Scientist: The surface this antibody Fv covers is a patch of helices and loops on an Lsr2 DNA-binding domain-containing protein from Actinomadura.

The target sequence is: MITMSDVYERDEWETDLSYARRIAHVEYGRRLRAWAKEKGLSVNERGRIPSAVMAMYGEATGDDLTTMLARIDREHGQPGAD

The starting heavy and light chains are: VH: QVQLVQSGAEVKKPGSSVKVSCKASGYEFTIYDISWVRQAPGQGLEWMGRIDPDDGDTNYAQKFQGRVTITADKSTSTAYMELSSLRSEDTAVYYCARHALFVTSEDDPTYWGQGTTVTVSS VL: QSVLTQPPSASGTPGQRVTISCSGSSSNIGLGDVNWYQQLPGTAPKLLIYDNNKRPRGVPDRFSGSKSGTSASLAISGLQSEDEADYYCAAWDDSSLIYVFGGGIKLTVL

Backbone model:
């Protein structure tokens, strides 16, 4: 039986970077939809988020997916030296 | 660079099934939806359904509900569309397309495969 | 039947400006963003406009999009013979949770 909790399991082919990016994406979507519901904004549970809603969310909260992914890339993009 | 490469053309008999593959590369497969769209000869684009490859969640257009199954294999970055109980009117070019859920400044929100011709004839 | 309505055809001459319309509803164009796709004969569709009015890299600025209420428009200025193609509007429909295309419009360049 497959559940939503399975998305947090690291797939065996994932690198630290690819896992971190995937989780960031999943968590951003969950935070955004929770915020939208709290504000009474109409967004679907699945599929594309309107650009206007993403802009409102970023302005209201400072939570920006592009910035977060860039930070993740910097933190994981250069593994420790040998 | 993003690529969606689809399996080759198929000729099928009425009543059979077809399964078309869509191999993705050049991006993180699990953070974008894959949609399937078909186009009958001389006709417009017809959306069939989508999958979220991360958790396997799907939506299908009502016309195809019960006949279409969309799946994804994270380990090979490949999506599949299977259409059963084929009829002559299912003759079409079938496309996969990547859809962004959240547009970033770096991404095109949609990218298309090259298409797979499926011919249903007796 | 198509949730998004487009006229079946349009025409223009080289250098002319043409406008292609797309009509939807509050559950699709009204709430969300509109994409436009160009399809040249015998090829896969290509994204032309996304999020109502944004151009992907490589799309000339003579293509522009706009949205007002539940309607969207694609404008092509400086019309060229290679613009002869089918054009589709598309949007997510929140009420049915599906992606919808317009019926397509065949643009002929005379």
């Amino acid at each position: 039986m497959i559940t939503m909790s399975d998305v947090y399991e690291r797939d065996e082919w994932e690198t630290d970077l690819s896992y971190a990016r995937r989780i960031a994406h999943v968590e951003y979507g969950r935070r955004l939809r929770a915020w939208a519901k709290e504000k009474g904004l109409s967004v679907n549970e699945r599929g594309r988020i309107p650009s206007a809603v993403m802009a409102m969310y970023g302005e209201a909260t400072g939570d920006d997916l592009t910035t977060m992914l860039a930070r993740i890339d910097r933190e994981h993009g250069q593994p420790g030296a040998d | 660079q993003v690529q969606l490469v689809q399996s080759g053309a198929e000729v099928k008999k009425p009543g059979s099934s077809v399964k078309v593959s869509c191999k993705a590369s050049g991006y993180e497969f699990t953070i974008y939806d894959i949609s399937w769209v078909r186009q009958a000869p001389g006709q417009g684009l017809e959306w069939m359904g989508r999958i979220d490859p991360d958790d396997g969640d799907t939506n299908y257009a009502q016309k195809f509900q019960g006949r279409v199954t969309i799946t994804a294999d994270k380990s090979t970055s490949t999506a599949y569309m299977e259409l059963s109980s084929l009829r002559s009117e299912d003759t079409a070019v079938y496309y996969c397309a990547r859809h962004a859920l959240f547009v970033t400044s770096e991404d095109d929100p949609t990218y298309w495969g090259q298409g797979t011709t499926v011919t249903v004839s007796s | 039947q198509s949730v998004l309505t487009q006229p079946p055809s349009a025409s223009g001459t080289p250098g002319q400006r043409v406008t292609i319309s797309c009509s939807g509803s509050s559950s699709n164009i009204g709430l969300g963003d509109v994409n436009w796709y160009q399809q040249l004969p015998g090829t896969a569709p290509k994204l032309l406009i996304y999020d109502n009015n944004k151009r992907p890299r490589g799309v000339p600025d003579r293509f522009s999009g706009s949205k007002s209420g539940t309607s969207a428009s694609l404008a092509i200025s400086g019309l060229q013979s290679e613009d002869e193609a089918d054009y589709y509007c598309a949007a997510w429909d929140d009420s049915s949770l599906i992606y919808v295309f317009g019926g397509g419009i065949k643009l002929t360049v005379l």

How should I read the comparisons?

Colleague: Structures and binding outcomes alike are predicted by computer, not measured. Each design is compared with the best so far, called the reference. Numbering runs sequentially along each chain rather than following an antibody scheme.

Scientist: Heavy Asp33, in CDR-H1, only grazes target Gly47. What does Asp33Glu do?

Colleague: It ranks higher and becomes the reference. Glutamate hydrogen-bonds to the backbone of Gly47, probably because its extra methylene brings the same acidic group within reach.

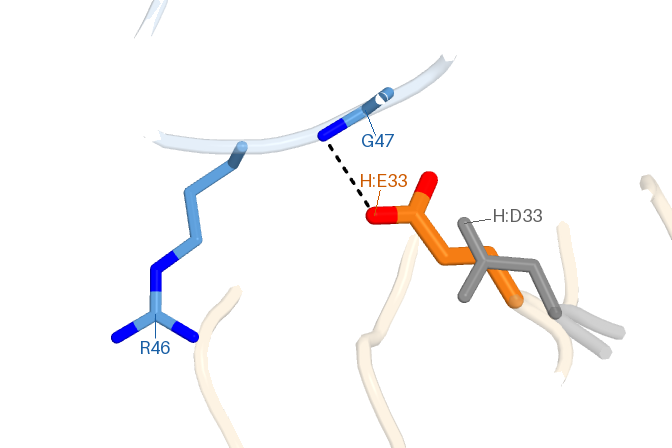
Heavy Asp33Glu beside target Arg46 and Gly47, with the old side chain gray, the new one orange and target residues blue. The close-ups each come from a single predicted structure, whose polar contacts are dashed; only those that persist from model to model count as bonds in the text.

Scientist: Heavy Ser105, in CDR-H3, brushes target Thr66. What about Ser105Gln?

Colleague: That is a large predicted loss, so serine stays. No reliable bound arrangement emerges. The longer side chain may not fit, but there are no contacts to confirm that.

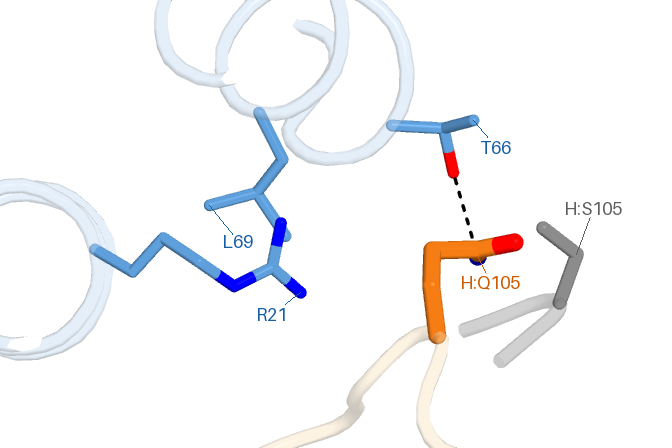
Heavy Ser105Gln with target Arg21, Thr66 and Leu69.

Scientist: Heavy Ile31, in CDR-H1, rests against target Arg22 and His25. How does Ile31Asn fare?

Colleague: It underperforms badly in silico and is dropped. The antibody cannot be placed with confidence. Plausibly, a polar amide is a poor replacement for isoleucine's nonpolar bulk against this helix.

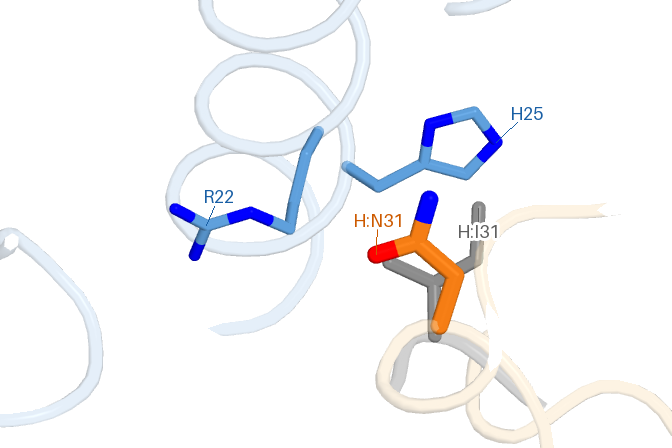
Heavy Ile31Asn, laid onto the reference pose, with target Arg22 and His25.

Scientist: Heavy Asp54, in CDR-H2, pairs with target Arg22 in the starting design, but in the reference it just skims target Ile2 and Val7. And Asp54Val?

Colleague: The modelled interface improves, and the substitution is carried forward. The valine packs against target Val7, while heavy Ala100 gains a backbone hydrogen bond to target Arg48. A small hydrophobic group likely suits those nonpolar neighbors better than a charge does.

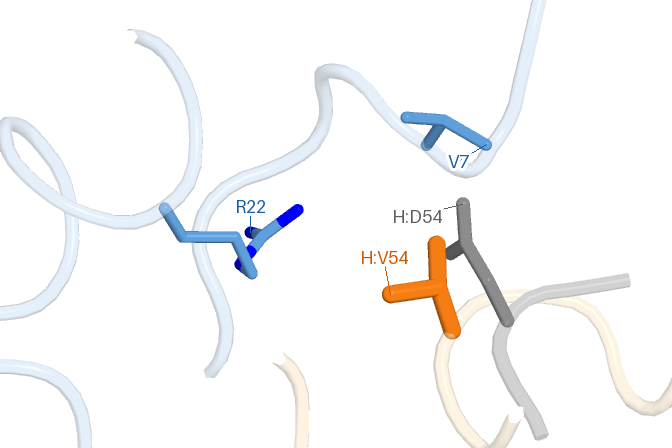
Heavy Asp54Val with target Val7 and Arg22.

Scientist: Light Tyr99, in CDR-L3, makes no consistent contact with the target. What happens with Tyr99Asp?

Colleague: It brings a predicted gain and joins the reference. The aspartate forms a salt bridge with target Arg48, and heavy Glu33 now packs and pairs with that arginine too. Arg48 gives up its links to heavy Ala100 and light Asp51, while heavy Val54 settles against target Arg22. Flanking Arg48 with an acid from each chain seems to outweigh what is lost.

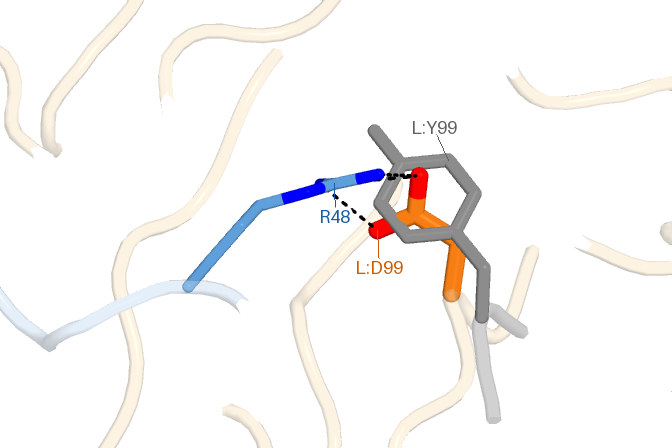
Light Tyr99Asp with target Arg48.

Scientist: Back at heavy Ile31, still against target Arg22 and His25, what does Ile31Pro give?

Colleague: It ranks lower, so isoleucine remains. Proline keeps the contact with His25 but loses Arg22, which heavy Val54 also lets go. Together with the asparagine result, this suggests the site favors a nonpolar side chain long enough to span both target residues.

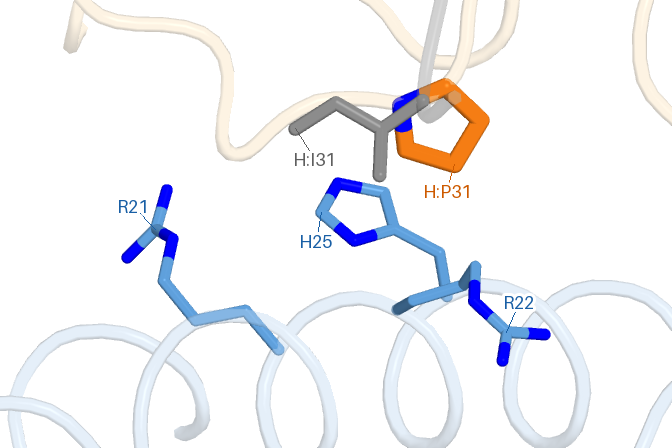
Heavy Ile31Pro with target Arg21, Arg22 and His25.

Scientist: Light Asn52, in CDR-L2, has a glancing contact with target Ser51. What about Asn52Tyr?

Colleague: The ranking is about level, and the reference stands. Tyrosine finds no lasting partner on the target, so this position appears peripheral.

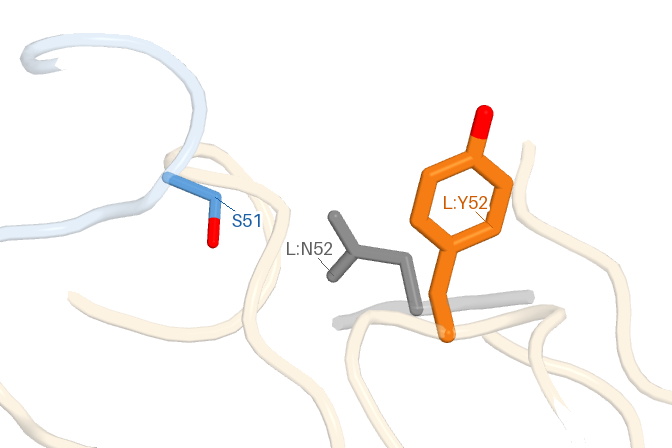
Light Asn52Tyr with target Ser51.

Scientist: Light Leu97, in CDR-L3, lies against target Asn44. How does Leu97Asp compare?

Colleague: The prediction hardly moves, and the substitution is not kept. Aspartate only grazes Asn44, and light Asp94 loses its hydrogen bond to that residue, while heavy Asp55 gains packing against target Ile2. These shifts may cancel, or simply matter little.

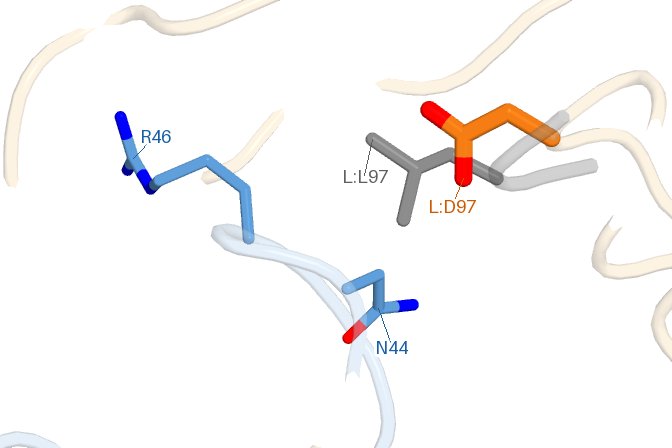
Light Leu97Asp with target Asn44 and Arg46.

Scientist: Nearby, light Ser95 has no regular partner on the target. And Ser95Asn?

Colleague: It roughly ties with the reference, which stays. Asparagine also fails to engage the target. Light Leu97 loses its packing against target Asn44, hinting that this contact is dispensable.

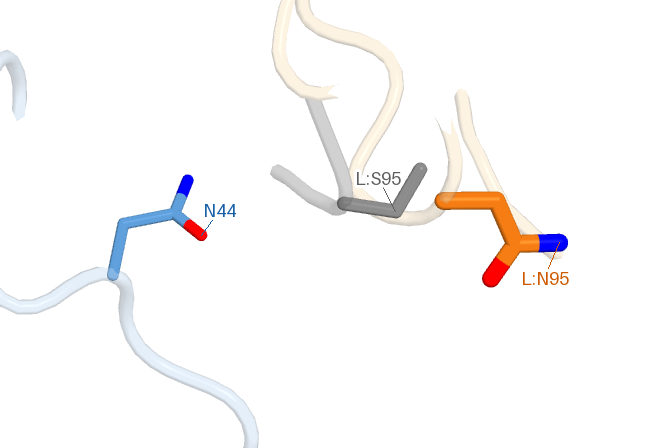
Light Ser95Asn with target Asn44.

Scientist: Heavy Thr104, in CDR-H3, sits against target Leu65. What comes of Thr104Val?

Colleague: The modelled interaction is essentially unchanged, so threonine is retained. The similarly shaped valine meets Leu65 as well, which suggests that shape matters more here than the hydroxyl.

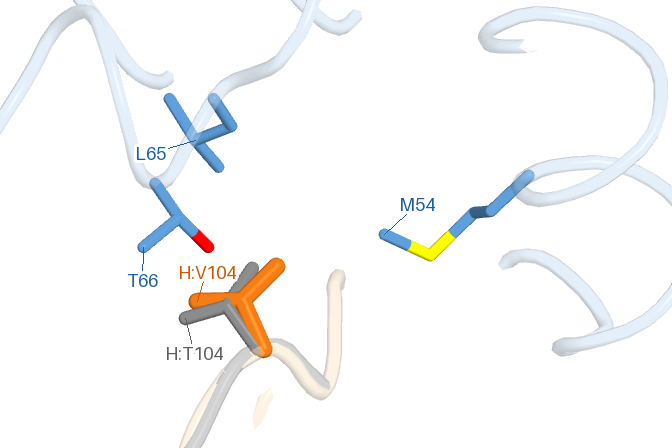
Heavy Thr104Val with target Met54, Leu65 and Thr66.

Scientist: The reference still has light Leu97 against target Asn44. What does Leu97Gly do?

Colleague: It outperforms the reference in silico and replaces it. Glycine makes no persistent target contact, so the contacts don't explain the result. Since aspartate there is neutral, shedding leucine is probably not enough; glycine's backbone freedom may help the loop settle.

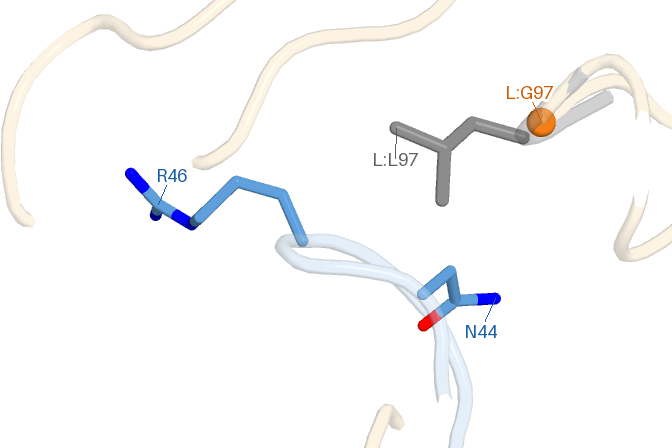
Light Leu97Gly with target Asn44 and Arg46.

Scientist: Heavy Arg50, in CDR-H2, lightly touches target Arg46 and Gly47. How about Arg50Tyr?

Colleague: The modelled interaction gets weaker, and arginine stays. Tyrosine touches the same pair just as lightly, and heavy Val54 picks up packing against target Val7. Neither accounts for the loss, though the arginine might support the antibody's own loops.

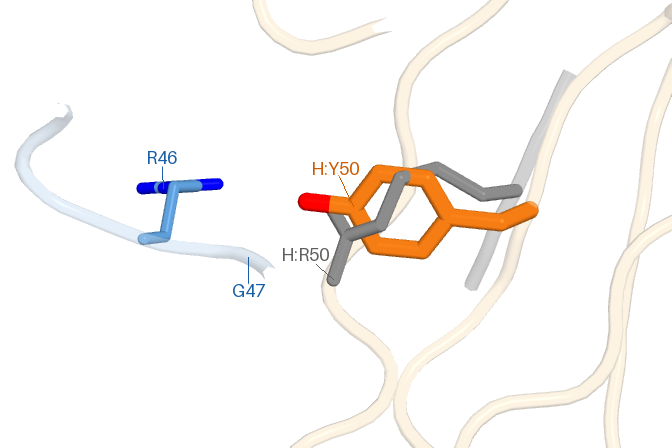
Heavy Arg50Tyr with target Arg46 and Gly47.

Scientist: Heavy Glu33 packs against target Arg48 and forms a salt bridge with it. What follows from Glu33Lys?

Colleague: The modelled interface deteriorates sharply, so glutamate is kept. Lysine hydrogen-bonds to the backbone of target Arg46, but the salt bridge is gone, and heavy Arg50 now presses against the like-charged Arg46. Heavy Val103 gains packing with the target, while heavy Glu28, Val54 and Asp57 lose theirs. Reversing the charge beside this arginine-rich loop likely unsettles the wider interface.

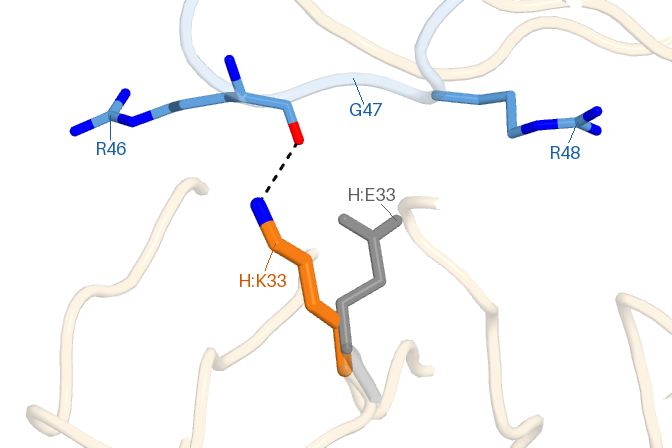
Heavy Glu33Lys with target Arg46, Gly47 and Arg48.

Scientist: Heavy Ala100, in CDR-H3, just reaches target Arg48. Where does Ala100Ile land?

Colleague: It ranks far lower and is set aside. Isoleucine's contact with Arg48 is equally marginal. Heavy Leu101 loses its backbone hydrogen bond with target Ile49, and heavy Glu28 loses its packing and salt bridge with target Arg21. The branched bulk probably pushes CDR-H3 out of position.

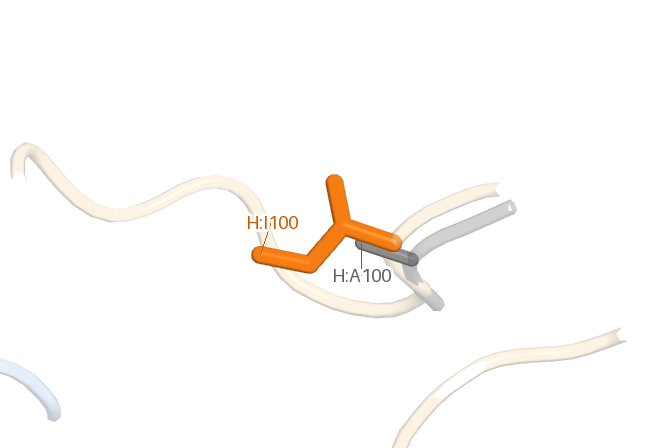
Heavy Ala100Ile, with no target residue near enough to be drawn.

Scientist: Heavy Val54 leans on target Arg22. What about Val54Tyr?

Colleague: The result is a predicted loss, leaving valine in place. Yet tyrosine packs against target Ile2, Val7 and Arg22 and hydrogen-bonds to the backbone of target Asp6. Elsewhere, heavy Leu101 gains packing against target Arg48, and light Asp94 loses packing against target Asn44. The contacts give no clear explanation; accommodating the ring may cost more than it returns.

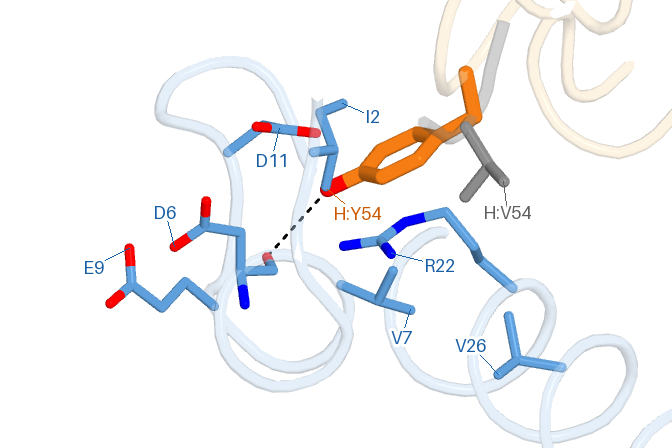
Heavy Val54Tyr with target residues including Ile2, Asp6, Val7 and Arg22.

Scientist: Which design ranks highest overall?

Colleague: The one combining heavy Asp33Glu and Asp54Val with light Tyr99Asp and Leu97Gly. It far outperforms the start in silico, and its interface is predicted with confidence.

Its sequences are: VH: QVQLVQSGAEVKKPGSSVKVSCKASGYEFTIYEISWVRQAPGQGLEWMGRIDPVDGDTNYAQKFQGRVTITADKSTSTAYMELSSLRSEDTAVYYCARHALFVTSEDDPTYWGQGTTVTVSS VL: QSVLTQPPSASGTPGQRVTISCSGSSSNIGLGDVNWYQQLPGTAPKLLIYDNNKRPRGVPDRFSGSKSGTSASLAISGLQSEDEADYYCAAWDDSSGIDVFGGGIKLTVL

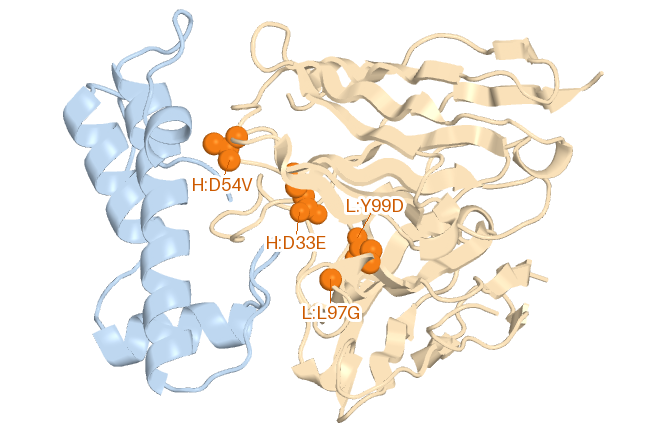
The whole final complex, with the target pale blue, the binder pale orange and side chains that differ from the start as orange spheres.

Scientist: So what does this target want from a binder?

Colleague: The predictions favor acids facing its arginines: heavy Glu33 and light Asp99 at target Arg48, heavy Asp52, Asp55 and Asp57 at target Arg46, and heavy Glu28 at target Arg21. Only the first pair is probed by substitution.

They also favor moderately sized nonpolar side chains near target Arg22, namely heavy Ile31 and Val54, along with glycine at light 97. Heavy Phe102 nestles among target His25, Tyr28, Ile49, Met54 and Leu65, heavy Leu101 pairs backbones with target Ile49, and light Asp33 hydrogen-bonds to target Ser51, though none of these three is varied.

The predictions argue against a positive charge at heavy 33, asparagine or proline at heavy 31, tyrosine at heavy 50 or 54, and added bulk at heavy 100 or 105, where small side chains rank far higher.